# Side-chain replacements in a minibinder against a Burkholderiaceae RES domain-containing protein

Target, the RES domain-containing protein: MSDNRKPTVEPPSYLRAQLPSPAQLKECLTNEPFAVGGEAQLYRAAYVPESVLPMSVARAYRFGPPEELYAGGIELPFWWLYAAHVAETAMWEARFCRNDVTRPGTFYMDPFAVQHGIIAELRFPRPLRFWNLNGSVASRLGIYDNLSSPDYEWCQWFGYYMDVAIQSVDDAMRPDGFVYPSRRHRGHTAVAISSRVLPDLRDGVARSETPFSQHPDFARLLDDRLRVAPPAADASAY

Starting binder: MRKLTKEEFLEKIKNNTLTEEDKEQLKQAYATRFAILFKIMAMIYSDKGVDQEELDELIKQNDEISNFLYSLEDEEAKQ

Structure prediction before any mutation:
């Protein structure tokens, strides 16, 4: 019965041709092994401790849900906790490291992040299970370019379809989320953890936090030859 | 002096034709973003409670300027 459920909201028609259905996602991804390195230890970058493992979120991010599911001030029906397998990837994904458009071929560390950012290591009470979009399956589903795109509209509808597909899987085989290639830290992966599993995991998550400016990767990035001062260096007086 | 639009900046980034005046406009945008984020953090950590209307406006302003800058950064990364 649940396997035949259709999503309650449909994307615009121009996106539908670009989106695998929840049934196609379930069929394809269930036949693949879970991602290697579904480790219990993950990293997040944040500005306040409350944002590291929040109870709720005020707005959707890259993988949704799309606005159609929560318009009119409705609380989000689901959301994703974004994390990375290594701390530097979390720094890029959170835009603590950014490219300087005024100096091509360079990057800088965001001054606000240097002043206020934290890097959290999260140790979950069990290994997490992830559907793997960091392999050939993304090509066979025809979504490789969209997963690497900054276009949030497609990504939010895709994330909704992933939520539907995940919820349609029997509990014994249900993933906790999915692994995808990091758009901002090429050659690395990030994870989207379903908000639906967090209530059961939250009390068992061990966490440690390091100020961004005191993290070992920060020191290494300071010495990177492509690093430059922030483009608004005079703003340091803030 | 006329402020460039996002589309004009994107074109100049594609063609590598940003002038020093264009770069100064971008530096002012980066500084404005930092100032907005600083105000948000100061309000959140204040002992005096949060003026929700002011916070919502600051968040809206942050979203607008951040999306503007993110679009340009994504175009630059393609280079």
């Amino acid at each position: 019965m649940s396997d035949n459920r259709k999503p309650t909201v449909e994307p615009p028609s121009y996106l539908r041709a670009q989106l695998p259905s929840p049934a196609q996602l379930k069929e394809c991804l269930t036949n693949e092994p879970f991602a290697v390195g579904g480790e219990a230890q993950l990293y997040r970058a944040a500005y306040v401790p409350e944002s590291v493992l929040p109870m709720s979120v005020a707005r959707a991010y890259r993988f949704g849900p799309p606005e159609e599911l929560y318009a009119g001030g409705i609380e989000l029906p689901f959301w994703w906790l974004y994390a990375a397998h290594v701390a530097e990837t979390a720094m890029w994904e959170a835009r603590f490291c950014r490219n300087d458009v005024t100096r091509p071929g360079t990057f800088y560390m965001d001054p606000f992040a240097v002043q206020h950012g934290i890097i959290a290591e999260l140790r979950f009470p069990r290994p997490l299970r992830f559907w793997n979009l960091n392999g050939s399956v993304a090509s066979r589903l025809g979504i490789y370019d969209n997963l690497s795109s900054p276009d949030y509209e497609w990504c939010q509808w895709f994330g909704y379809y992933m939520d539907v597909a995940i919820q349609s899987v029997d509990d014994a085989m249900r993933p906790d989320g999915f692994v995808y290639p990091s758009r901002r830290h090429r050659g690395h992966t990030a994870v989207a953890i379903s908000s639906r599993v967090l209530p059961d995991l939250r009390d068992g998550v061990a966490r440690s936090e390091t100020p961004f400016s005191q993290h070992p990767d920060f020191a290494r990035l300071l010495d990177d030859r492509l690093r430059v001062a922030p483009p608004a260096a005079d703003a340091s007086a803030y | 002096m006329r402020k460039l639009t996002k589309e004009e900046f994107l074109e100049k980034i594609k063609n590598n034709t940003l002038t020093e005046e264009d770069k100064e406009q971008l530096k002012q945008a980066y500084a404005t973003r930092f100032a907005i984020l600083f105000k948000i953090m100061a309000m959140i950590y204040s002992d005096k409670g949060v003026d929700q209307e002011e916070l919502d406006e600051l968040i809206k302003q942050n979203d607008e300027i951040s999306n503007f800058l993110y679009s340009l950064e994504d175009e630059e990364a393609k280079q």

Nothing was measured in a laboratory; every structure and outcome below is a computed prediction.

## The loop around target Val101

The first mutant made Leu72→Val in helix 3 of the starting binder, the initial template, where the leucine only grazed target Val101. It was predicted to bind more weakly. No reliable bound arrangement emerged, and so marginal a contact did not explain the loss.

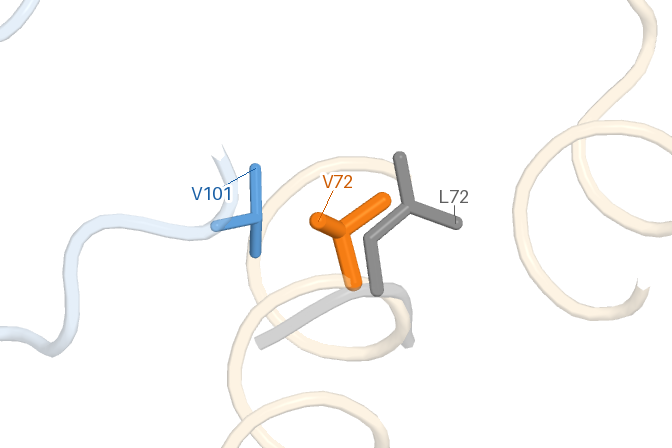
Leu72→Val is overlaid on the template's pose near target Val101, with the old side chain gray, the new one orange and the target blue. Here and below, any dashes link polar atoms that lie close in one sampled model; the text follows the consensus of the predictions, so the two can differ.

Leu18→Glu replaced a binder loop residue that also lay at the edge of target Val101. The modelled interaction got weaker. This mutant could not be placed with certainty either, perhaps because the leucine helped support the binder's own fold.

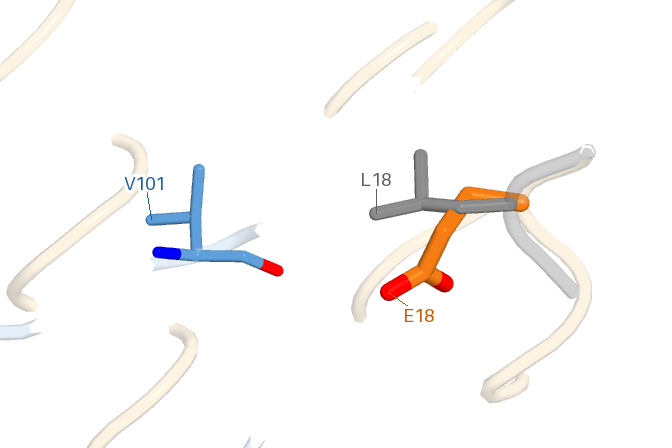
Leu18→Glu is overlaid on the template's pose beside target Val101.

## The target's arginine patch and Phe112 surface

Gln28→Glu + Tyr70→Asp changed a helix 2 residue without a lasting target contact and a helix 3 tyrosine lying against target Arg95 and Arg98. The mutant was predicted to bind more tightly and became the template. Asp70 formed salt bridges with both arginines, while Glu28 remained unengaged. Binder Ile13 gained contact with target Val101, and binder Glu73 traded its salt bridge to target Arg95 for a hydrogen bond to target Tyr108. Charge pairing was a plausible reason, although this mutant did not separate the replacements.

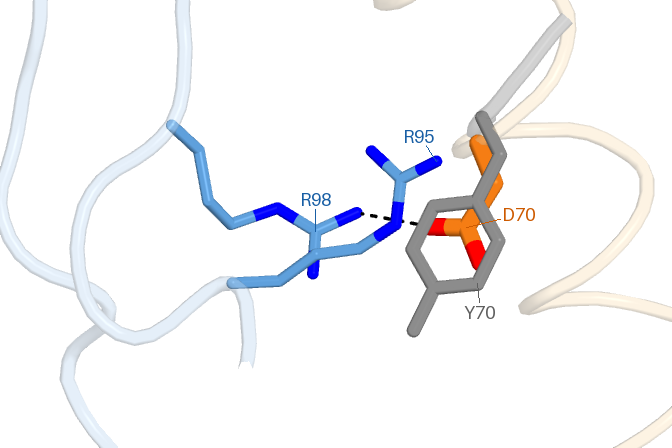
Tyr70→Asp is shown with target Arg95 and Arg98.

Leu37→Arg altered a helix 2 residue resting on target Phe112. By the model, this mutant was less likely to bind. Arg37 kept that contact, hydrogen-bonded to target Tyr47 and paired with target Asp110, but binder Arg33 lost its own bridge to Asp110. The arginine probably just took over an existing partner while adding positive charge near target Arg98.

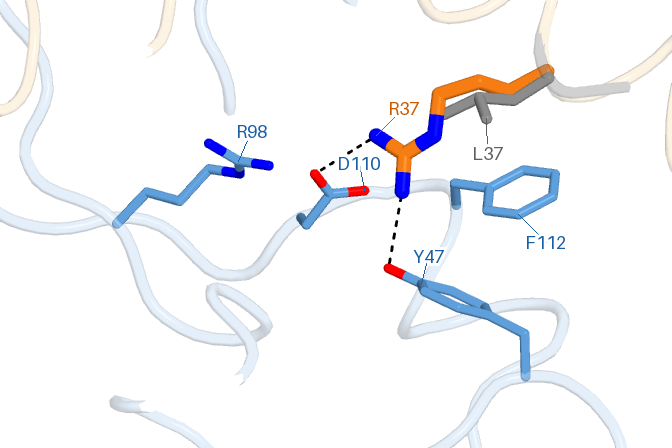
Leu37→Arg is shown among target Tyr47, Arg98, Asp110 and Phe112.

Arg33→Gln + Phe34→Leu + Phe38→Glu changed the middle of helix 2. Arg33 had paired with target Asp110 close to Arg98, Phe34 had touched target Pro111, Phe112 and Ala235, and Phe38 had brushed target Phe112 and His116. The modelled interaction got stronger, and all three replacements were carried forward. Gln33 hydrogen-bonded to target Arg98, and Leu34 and Glu38 both settled against target Phe112. Smaller side chains may have fitted around that ring better, but no single replacement could be credited.

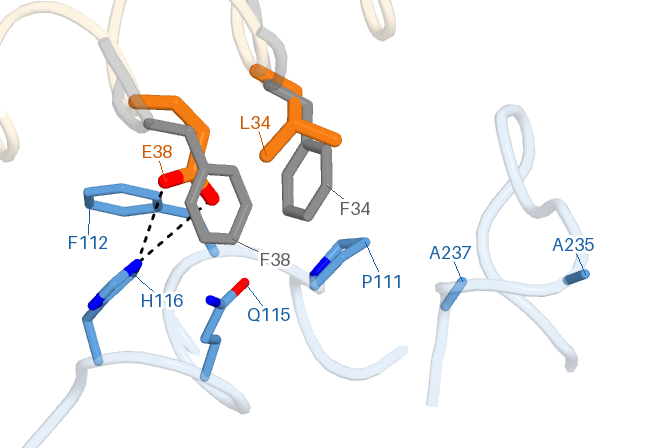
Phe34→Leu + Phe38→Glu is shown with nearby target residues, including Pro111, Phe112 and His116.

Asn16→Val + Glu38→Tyr replaced a binder loop residue skimming target Pro104 and the glutamate against target Phe112. The mutant was predicted to bind far worse. It gave no dependable complex; a ring at position 38 may have crowded the site, but the loop replacement could equally have been responsible.

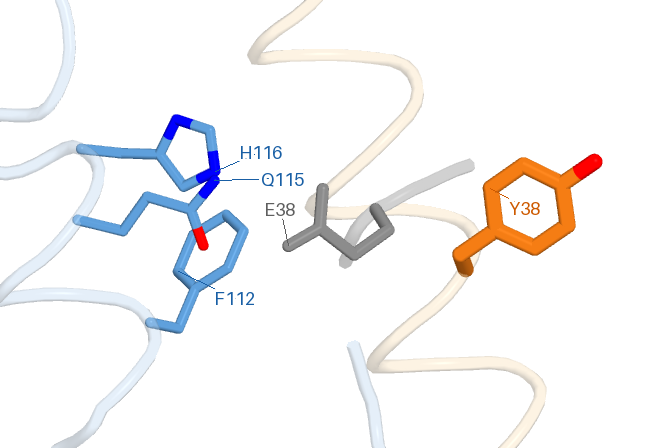
Glu38→Tyr is shown with target Phe112, Gln115 and His116.

## Target Val101, Thr102 and the charged residues

Leu72→Glu put a charge where the binder's leucine lightly touched target Val101. The modelled interaction became much weaker. The binding geometry was uncertain, but together with the valine result this suggested that leucine's shape and hydrophobicity helped hold helix 3 in place.

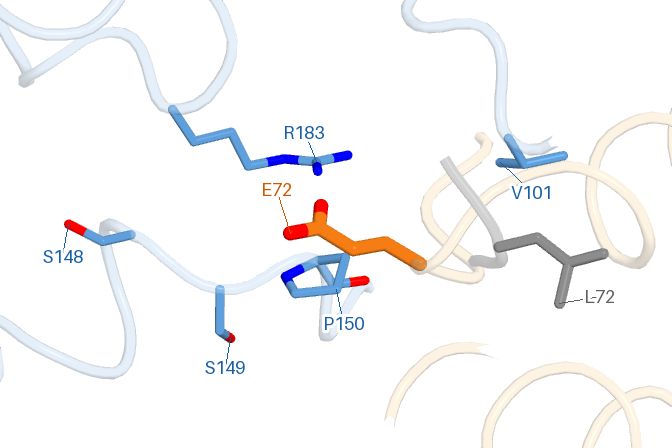
Leu72→Glu is overlaid on the template's pose near target Val101, Pro150 and Arg183.

Leu26→Ser shortened a helix 2 side chain nestled against target Thr102. Weaker binding was predicted. Ser26 hardly reached target Val101 and Thr102, and new contacts from binder Tyr30 to target Arg98, Tyr108 and Asp110 apparently did not repay the lost nonpolar packing.

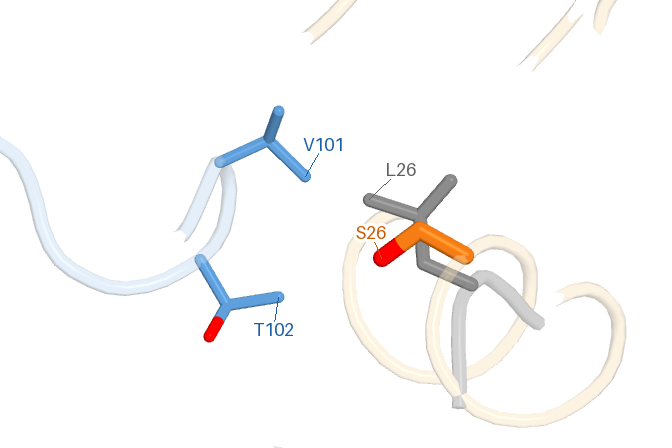
Leu26→Ser is shown beside target Val101 and Thr102.

In Leu37→Tyr + Asp63→Trp + Asp70→Ile, the leucine had contacted target Phe112, and the aspartates had paired with target Arg59 and Arg95, respectively. This mutant was far less likely to bind, by the model. Each new side chain touched the same partner, but both salt bridges vanished, as did that between binder Asp74 and target Arg95. Lost charge pairing was a likely cause, though the bulk of Tyr37 may have contributed.

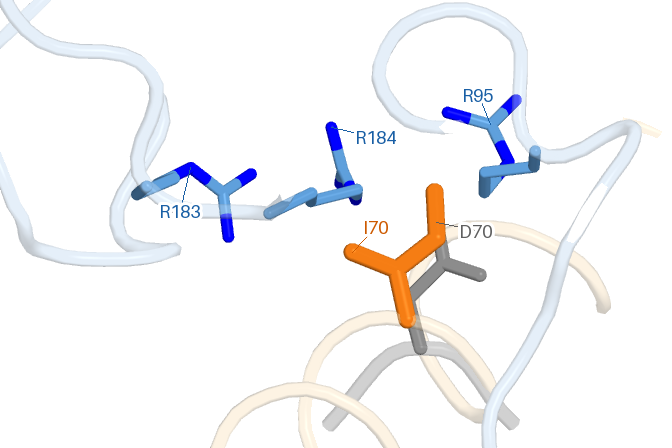
Asp70→Ile is shown with target Arg95, Arg183 and Arg184.

Glu38→Asp + Leu72→Met + Glu73→Arg changed residues that had, respectively, rested on target Phe112, grazed target Val101 and formed salt bridges with target Arg95 and Arg98. Predicted binding was much worse. No trustworthy arrangement was obtained. Repulsion between Arg73 and the target's arginines was plausible, but could not be separated from the other replacements.

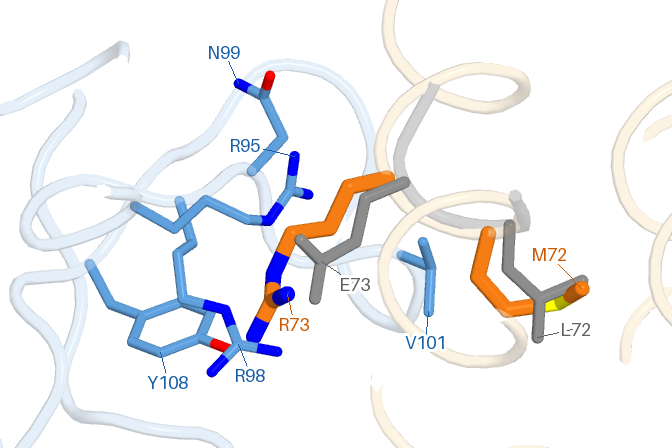
Leu72→Met + Glu73→Arg is overlaid on the template's pose near target Arg95, Arg98, Val101 and Tyr108.

Gln33→Arg restored the starting residue where glutamine had hydrogen-bonded to target Arg98. The mutant was predicted to bind better and became the template. Arg33 again paired with target Asp110, binder Asp70 recovered a salt bridge to target Arg98, and binder Glu73 regained its hydrogen bond to target Tyr108. These gains seemingly outweighed the like charge of Arg98 nearby, and implied that the earlier triple mutant at 33, 34 and 38 had improved despite Gln33.

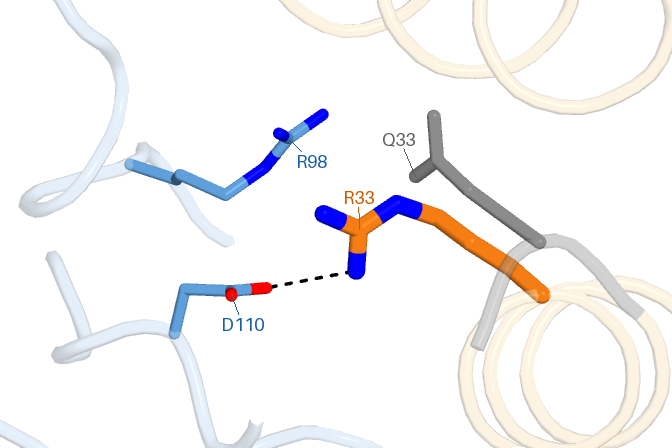
Gln33→Arg is shown with target Arg98 and Asp110.

Ile13→Met + Leu72→Gly replaced a helix 1 residue packed against target Val101 and the leucine at its fringe. The modelled interaction weakened. Met13 kept the contact and binder Phe9 joined it, but binder Glu76 lost touch with Val101, and binder Lys23 lost its hydrogen bond to the target Thr102 backbone. Glycine may have loosened helix 3, although its effect was not isolated.

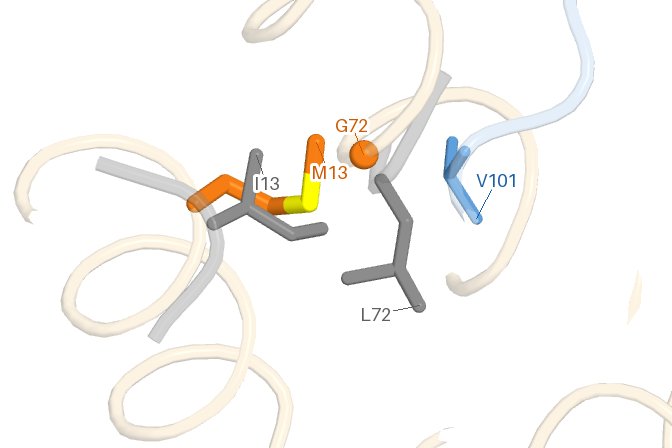
Ile13→Met + Leu72→Gly is shown around target Val101.

## The target's C-terminal tail and the central interface

Ala35→Ile + Leu69→Tyr enlarged a helix 2 residue with no persistent partner and a helix 3 residue just reaching target Arg98. The mutant was predicted to bind more weakly. Ile35 met target Tyr238 and binder Tyr30 gained contacts, while Tyr69 stayed marginal. However, binder Lys23 lost its hydrogen bond to target Thr102 and binder Lys27 left target Pro231, suggesting that the added bulk shifted helix 2.

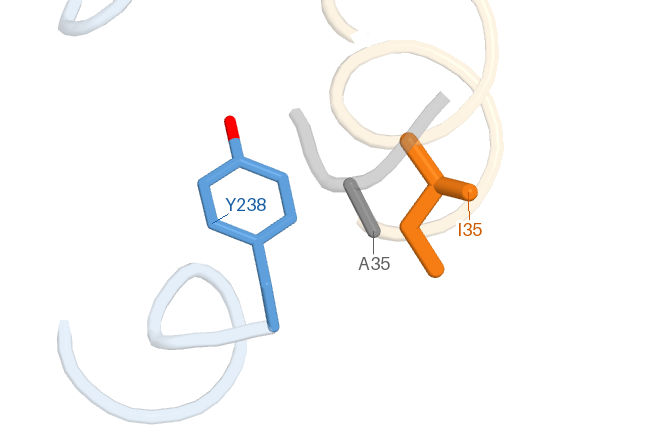
Ala35→Ile is shown with target Tyr238.

Arg33→Lys + Leu34→Phe changed the binder's partners for target Asp110 and Phe112. By the model, binding became less likely. Lys33 preserved the salt bridge, but Phe34 lay against target Pro111 instead, and binder Glu38 also lost contact with Phe112. Poorer coverage of that ring may have been the cause, though a cost from lysine was not excluded.

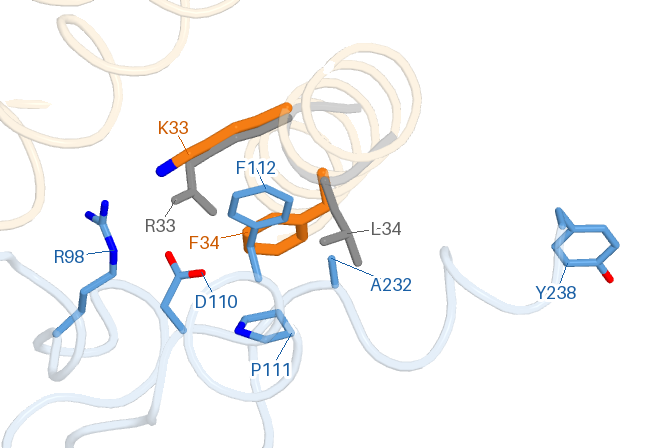
Arg33→Lys + Leu34→Phe is shown with target residues including Arg98, Asp110, Pro111 and Phe112.

Thr32→Tyr altered a helix 2 position lacking any regular target contact. Predicted binding was essentially unchanged, and the template was retained. The tyrosine found no lasting partner either, which probably explained the indifference.

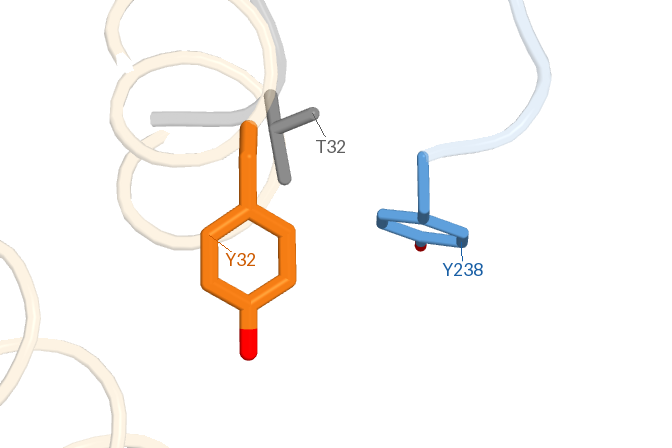
Thr32→Tyr is shown with target Tyr238.

Asp70→Tyr returned the starting residue to the site paired with target Arg95 and Arg98. The modelled interaction got weaker. Tyr70 lay against both arginines without forming salt bridges; farther away, binder Leu34 and Glu38 left target Phe112, and Glu38 lost a hydrogen bond to target His116. This single replacement isolated the advantage of aspartate, most likely its charge.

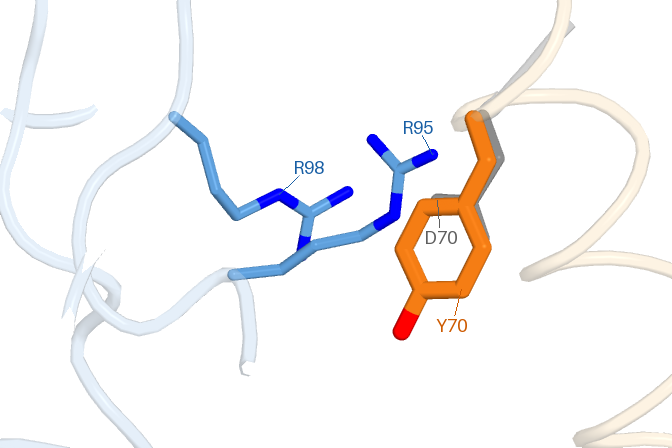
Asp70→Tyr is shown with target Arg95 and Arg98.

Glu28→Asp shortened a helix 2 side chain that made no sustained contact with the target. The mutant was predicted to bind about equally well and was not carried forward. Asp28 was similarly unengaged, suggesting that side-chain length mattered little here.

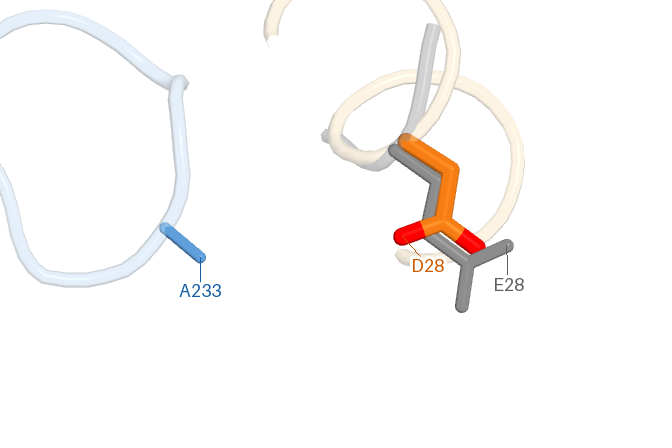
Glu28→Asp is shown with target Ala233.

## The interface as a whole

The best design carried Gln28→Glu + Phe34→Leu + Phe38→Glu + Tyr70→Asp and was predicted to bind far more tightly than the starting binder.

Final sequence: MRKLTKEEFLEKIKNNTLTEEDKEQLKEAYATRLAILEKIMAMIYSDKGVDQEELDELIKQNDEISNFLDSLEDEEAKQ

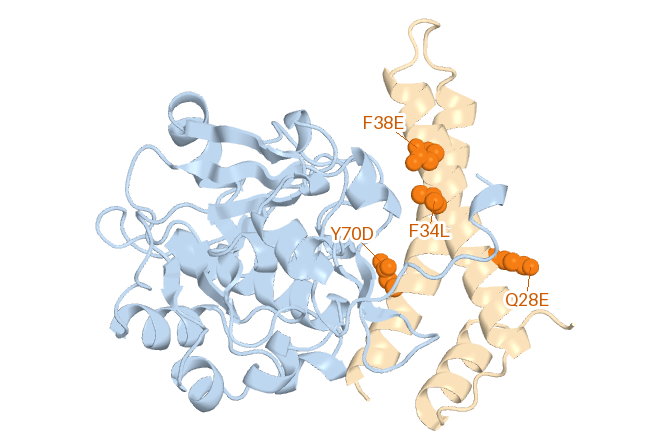
The final complex is shown with the target pale blue, the binder pale orange and the side chains that differ from the start as orange spheres.

The predictions favored an acidic face on binder helix 3, with Asp63 meeting target Arg59, and Asp70, Glu73 and Asp74 meeting the cluster of target Arg95, Arg98 and Arg183. On helix 2, they favored Arg33 opposite target Asp110, and the nonaromatic Leu34, Leu37, Glu38 and Met41 around target Phe112, with Glu38 also hydrogen-bonding to target His116. The target's Val101–Thr102 loop was held by the binder's hydrophobic Ile13 and Leu26 and a hydrogen bond from Lys23. Leucine was preferred at binder positions 18 and 72 despite minimal contact, whereas positions 28 and 32 tolerated the replacements tried.

The predictions argued against removing the acid at binder position 70, placing arginine at 37 or shrinking Leu26 to serine. Less certainly, because these were tested only in combinations, they also disfavored aromatic rings at 34 and 38 and a positive charge at 73.